The target is an acetyltransferase from Legionella.

Target sequence: MQKIKITFDEQEVNQTAKEIGENLRKFNESKIGPFEFKPFTLYLADEKDNISAGIKGEIFEQVCMVQMAWVTEKERHKGLGQKLFKKLEEVAHNYDCEFIQLDTAQFQAKPFYEKLGYRIVATLPRNFKSYTTYIMRKYLKYT

Starting minibinder sequence: GVAFFDVDPDLLAYLAEMVPEAKANGTPEDREDLLIYLKHAAEQETEPEIKASLEALIRELQS

Co-folded model of the target and the binder:
């Protein structure tokens, strides 16, 4: 008799998640054919190879998804965040992306992205404790 | 999920334009969003002059 189980053990979660993920991948490939996610980092390192600022994301087809972005405290006030995102736009354009997408909480970086031309496409109330999360996109132009 | 970026001079100038616009034409939600961001940005800011500017914007928004 089958029994529903739950685990919070990290090793057991990792092990069972691999099987779940493989089955989901097979189903998705059966519907849309083979596909690839292209993970990337776009970063600045100092002379000792410490990361000063960076973006981690993935490109899938015509979507560039930003997952992480950070500027170390020592390198703040120099416009590195804007510099990184401007370079990301060039890279995403060269990979034929239609848009860059990200999420940000009310307390994180909404004004920074708005200034760079990102627009809200979805609003998720109480998605980060009591704070709202915004899903934002910037559509890339072609000439 | 993106962590907070620094407040450079261009972002500070943009925020300075947003505050009066939010007061004059913003919804209550627009003003609350901006206030939440400004308070967190000021708390994290280590440069005294930028921090003081952010705190002045908070006072203006709440006036």

All structures and binding outcomes here came from computer predictions, and none was measured.

The first mutant carried Ala3→Gly + Tyr14→Thr. In the binder's N-terminal loop, Ala3 had grazed target Ala69, Trp70, Gln108 and Ala109, while Tyr14, in helix 1, lay against target Lys115. Given these mutations, the mutant was expected to roughly equal the parent sequence in binding, and neither was kept. Gly3 stayed at the margin of the interface and Thr14 still reached Lys115, suggesting that this contact did not need an aromatic ring.

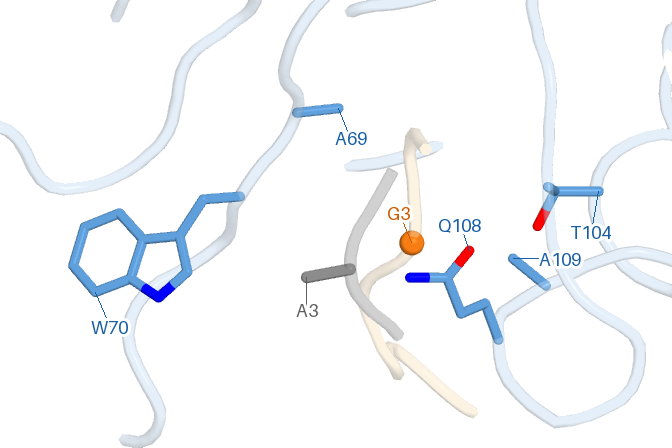
Ala3→Gly near target Ala69, Trp70, Gln108 and Ala109, with the old side chain gray, the new one orange and target residues blue. Dashes in these pictures mark polar contacts in a single prediction; only those that persist from model to model count as bonds in the text.

Phe5→Pro replaced a loop residue that had sat in a largely hydrophobic pocket formed by target Ala69, Trp70, Val71, Gly81, Phe85 and Phe112. The mutation likely made the binder tighter, and this mutant became the parent sequence. Pro5 rested against target Trp70 and Arg76, hydrogen-bonding to the latter through its backbone, while binder Val2 gained a backbone hydrogen bond with target Asp103. Proline restricts the backbone and may have settled the loop into a better arrangement.

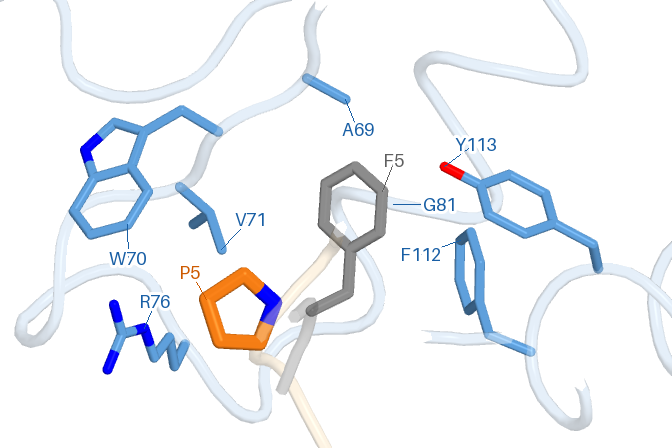
Phe5→Pro with target Ala69, Trp70, Val71, Arg76 and Phe112.

Pro9→Leu altered a helix 1 residue that had only brushed target His77. The predicted outcome for engagement of the target was essentially no change, so Pro9 stayed. Leu9 found no lasting contact, and its added hydrophobic surface apparently went unused.

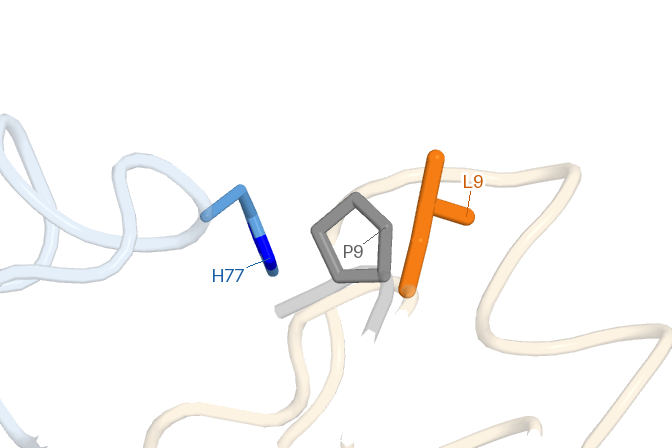
Pro9→Leu beside target His77.

Ala3→Gly was next made alone, at a point when Ala3 leaned on target Gln108. After this mutation, the binder was predicted to hold the target more tightly than the parent sequence did, and Gly3 was carried forward. It only skimmed target Ala69, Gln108, Ala109 and Tyr113, so new contacts did not explain the gain. Glycine may have let the loop bend more comfortably. The first mutant had lacked Pro5 and also changed Tyr14, either of which could account for its different result.

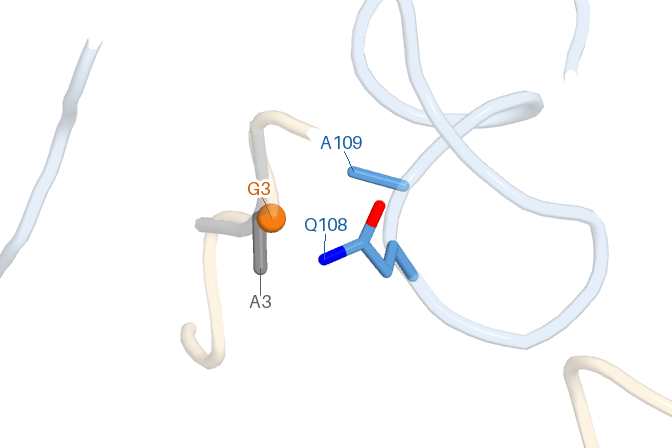
Ala3→Gly beside target Gln108 and Ala109.

Phe4→Ile changed the residue that now occupied the hydrophobic pocket, touching target Ala69, Trp70, Val71, Gly81 and Phe112. With isoleucine there, the mutant was expected to bind about as well as the parent sequence, which was retained. Ile4 gave up Trp70 but reached target Phe85, so the pocket seemed to accept a branched aliphatic side chain as readily as a ring.

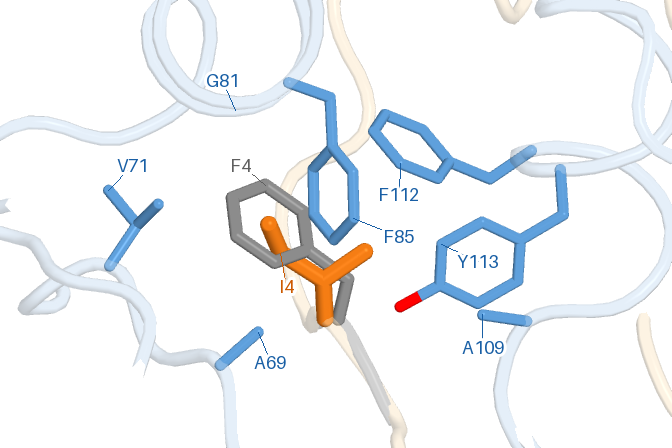
Phe4→Ile among target Ala69, Val71, Gly81, Phe85 and Phe112.

Tyr37→Ile removed a helix 2 ring that had covered target Gln108, Ala109 and Pro111. This likely made the binder far looser, and the mutation was dropped. The complex could not be modelled reliably, leaving the new contacts unknown. Aromatic rings stack well against proline, and the shorter isoleucine probably could not cover the same surface.

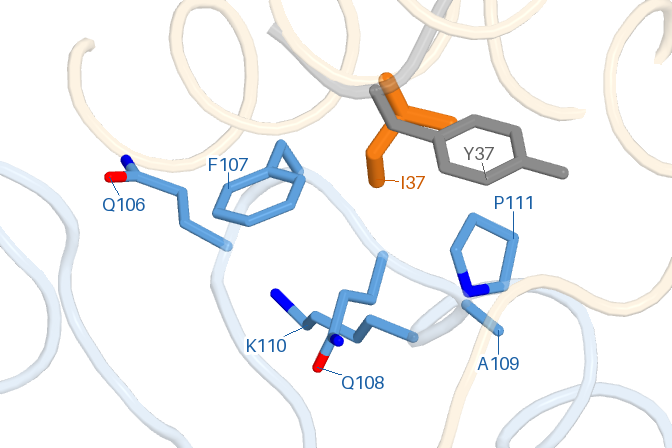
Tyr37→Ile with target Gln108, Ala109 and Pro111.

Leu11→Ile reshaped a helix 1 side chain that had nestled against target Phe112 and Lys115. The outcome was a large predicted loss of binding, so Leu11 remained. Ile11 touched the same residues, and the contacts offered little explanation, although binder Gly1 lost its hydrogen bond to target Gln108. Isoleucine branches at the β-carbon, close to the backbone, which may have been awkward in this helix.

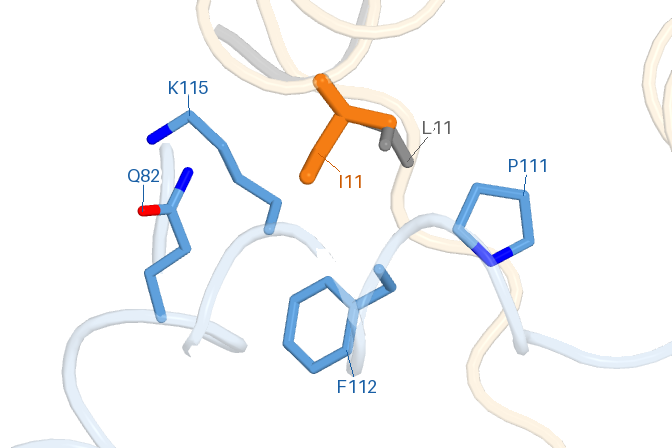
Leu11→Ile near target Pro111, Phe112 and Lys115.

Pro5→Phe restored the starting residue in place of the proline that met target Trp70 and Arg76. After the reversal, the binder was modelled as holding on much more loosely than the parent sequence, and Pro5 was kept. Phe5 returned to the pocket around target Val71, Phe85 and Phe112, while binder Gly1 and Val2 lost their hydrogen bonds to target Gln108 and Thr104, respectively. Despite forming other bonds, the loop seemed better placed when proline left the pocket to binder residue 4.

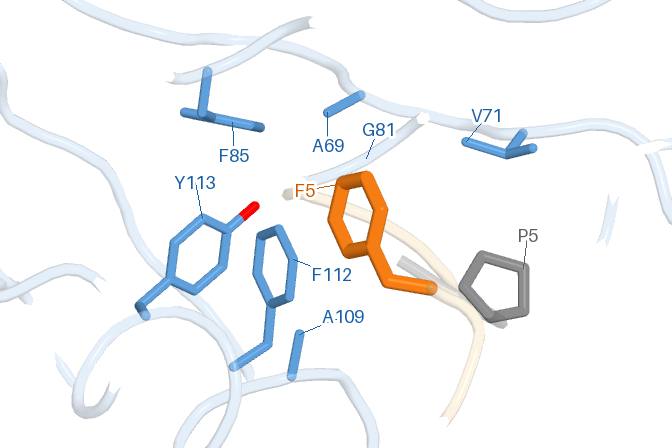
Pro5→Phe with target Ala69, Val71, Gly81, Phe85 and Phe112.

Ile was then tried in the loop as Asp6→Ile. The aspartate had touched target Val71 and Arg76 and hydrogen-bonded to the backbone of target His77. Given this mutation, the mutant was expected to fall far short of the parent sequence in binding, and it was discarded. Ile6 lay against target Phe112 instead, and binder Pro5 lost its packing with target Trp70 and Arg76. A hydrocarbon side chain cannot accept hydrogen bonds, so the loop probably lost an anchor.

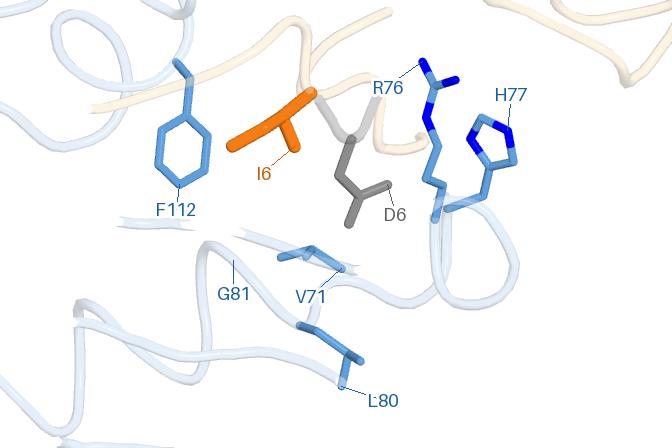
Asp6→Ile with target Val71, Arg76, His77 and Phe112.

Phe4→Ile + Leu11→Phe changed both the pocket residue and the leucine beside target Phe112 and Lys115. The pair likely made the binder tighter, and both mutations entered the parent sequence. Ile4 again reached target Phe85, and Phe11 lay against target Pro111 and Phe112. Binder Asp6 added hydrogen bonds to the backbone of target Leu80 and Gly81, and binder Met18 met target Pro111. Since Phe4→Ile alone had been neutral in the same parent, the gain plausibly came from the ring of Phe11, alone or in concert with Ile4.

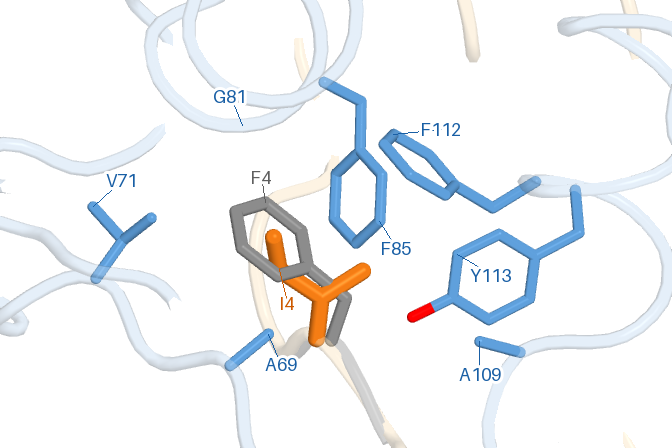
Phe4→Ile, part of this double mutant, among target Ala69, Val71, Phe85 and Phe112.

The next mutant combined Ile4→Leu + Asp6→Ser + Asp10→Tyr. Ile4 had filled the pocket, Asp6 had bonded to the backbone of target His77, Leu80 and Gly81, and Asp10 in helix 1 had just grazed target Lys115. The predicted outcome for engagement was a severe loss, and none of the mutations was kept. No trustworthy model of the complex emerged. Losing the Asp6 carboxylate was a plausible cause, but this mutant could not separate the three changes.

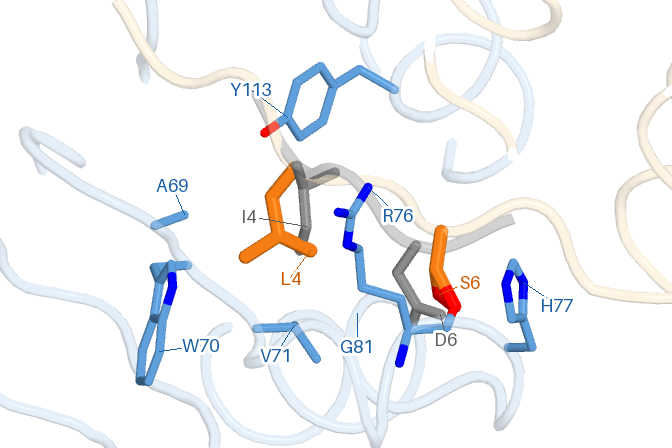
Ile4→Leu + Asp6→Ser with target Ala69, Val71, Arg76, His77 and Gly81.

Asp33→Arg reversed a charge in helix 2, where the aspartate had formed a salt bridge with target Lys110 and hydrogen bonds with target Gln106 and Tyr134. After this mutation, the binder was predicted to grip far more loosely than the parent sequence, so Asp33 stayed. Its placement on the target became too uncertain to interpret. A long, positive side chain would presumably repel Lys110 and disrupt the surrounding hydrogen bonds.

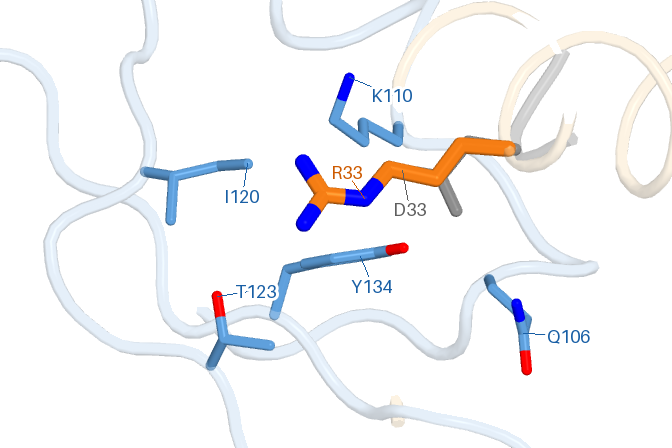
Asp33→Arg with target Gln106, Lys110 and Tyr134.

Asp10→Glu lengthened the acidic side chain that had made only glancing contact with target Lys115. The mutant was expected to be about level with the parent sequence in binding, and it was not adopted. Glu10 did reach Lys115 and formed a salt bridge. Such pairs often add little at an interface's edge, perhaps because water competes for both charges.

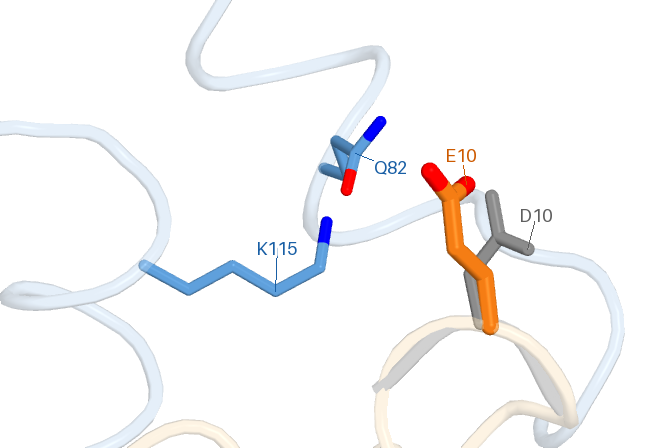
Asp10→Glu near target Gln82 and Lys115.

Asp10→Glu + Met18→Gln + His40→Phe followed. Asp10 had been close to target Lys115 and Met18 had touched target Pro111, while His40, in helix 2, had lain against target Phe107 and hydrogen-bonded to its backbone. Together the mutations likely made the binder tighter, and all three were carried forward. Glu10 paired with Lys115 and hydrogen-bonded to target Gln82, Gln18 made no persistent contact, and Phe40 lay against both Phe107 and target Tyr131. That aromatic packing was an attractive explanation, as Glu10 alone had been neutral, but neither Phe40 nor Gln18 was tested separately.

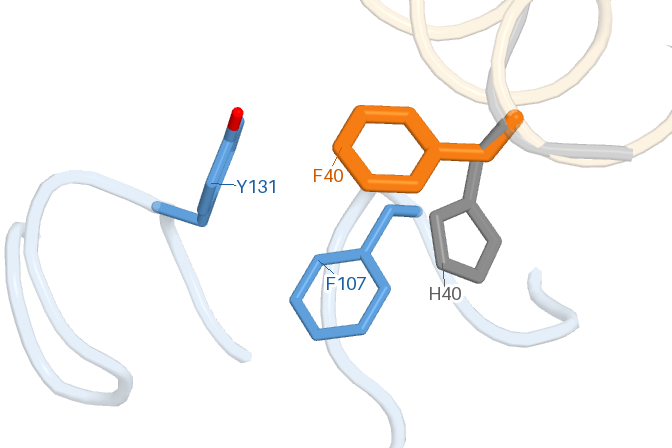
His40→Phe, part of this triple mutant, with target Phe107 and Tyr131.

Asp6→Ala trimmed the side chain that touched target Val71 and bonded to the backbone of target His77, Leu80 and Gly81. The outcome was a steep predicted drop in binding, and the parent sequence stood. Ala6 merely rested against target Arg76, and binder Pro5 lost its contact with target Trp70 and its hydrogen bond to Arg76. Because alanine adds no bulk, the missing carboxylate seemed a likelier cause than crowding.

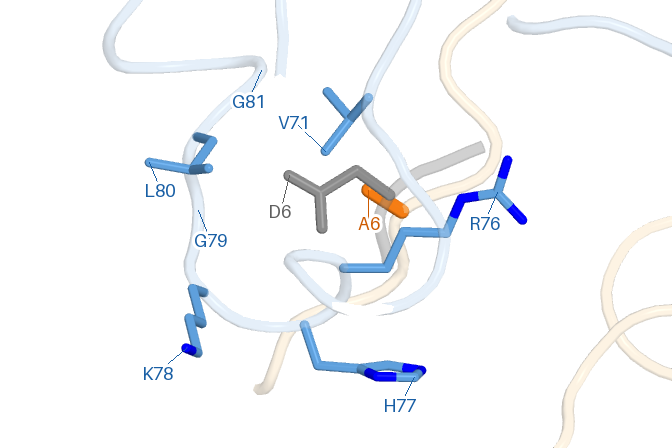
Asp6→Ala with target Val71, Arg76, His77, Leu80 and Gly81.

Asp6→Ser, now on its own, offered a hydroxyl to the same stretch of target backbone. After this mutation, the binder was expected to hold on much more weakly than the parent sequence, and serine was rejected. Like alanine, Ser6 touched target Arg76 without making the aspartate's hydrogen bonds. A short, neutral hydroxyl apparently could not replace a carboxylate able to engage several backbone NH groups at once. This mutation might therefore have been enough to explain the earlier triple mutant that contained it.

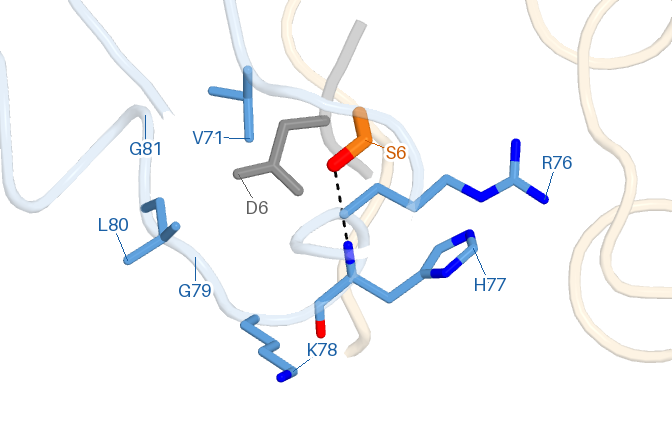
Asp6→Ser with target Arg76, His77, Gly79, Leu80 and Gly81.

Asp6→Val put a nonpolar side chain of similar size where the aspartate had bonded to target His77, Leu80 and Gly81. Given valine, the mutant was predicted to bind far less well than the parent sequence, so Asp6 remained. Val6 only brushed target Arg76, Gly81 and Phe112. As with every single replacement here, binder Gly1 lost its hydrogen bond to target Gln108 and binder Pro5 left target Trp70, suggesting that the aspartate positioned much of the loop.

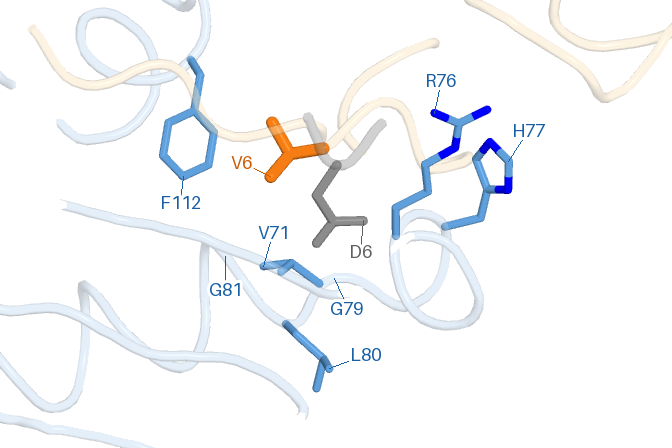
Asp6→Val with target Val71, Arg76, His77, Gly81 and Phe112.

The best design overall carried Ala3→Gly + Phe4→Ile + Phe5→Pro + Asp10→Glu + Leu11→Phe + Met18→Gln + His40→Phe. It was predicted to bind far better than the starting design, with a confidently modelled interface.

Final sequence: GVGIPDVDPEFLAYLAEQVPEAKANGTPEDREDLLIYLKFAAEQETEPEIKASLEALIRELQS

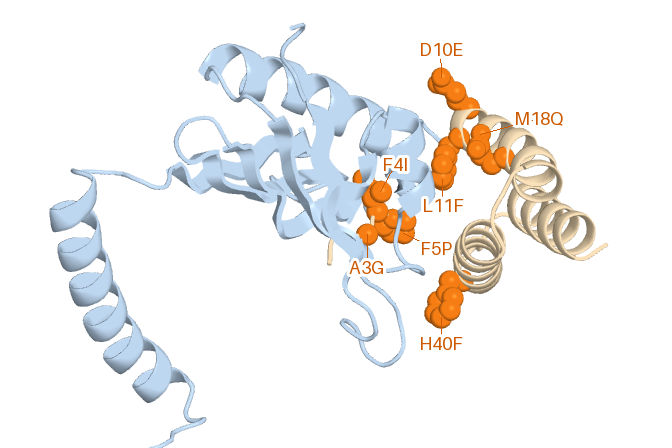
The final complex, with the target pale blue, the binder pale orange and the side chains that differ from the start as orange spheres.

For this target, the predictions favored a binder whose N-terminal loop was anchored by Asp6, bonded to the backbone of target His77, Leu80 and Gly81. Binder position 4 suited isoleucine or phenylalanine in the pocket lined by target Ala69, Val71 and Phe112. Gly3 and Pro5 appeared to shape the loop, with Val2 pairing against the target strand at Asp103.

On the binder's helices, the predictions favored aromatic rings and a well-placed acid: Phe11 against target Pro111 and Phe112, Tyr37 over target Gln108, Ala109 and Pro111, and Asp33 facing target Lys110, Gln106 and Tyr134. Phe40 against target Phe107 and Tyr131 was favored too, though only tested in combination. Binder positions 9, 10 and 14 seemed more tolerant. The changes to avoid in the binder, each with a large predicted cost, were small neutral or hydrophobic residues at position 6, phenylalanine at 5, isoleucine at 11 or 37, and arginine at 33.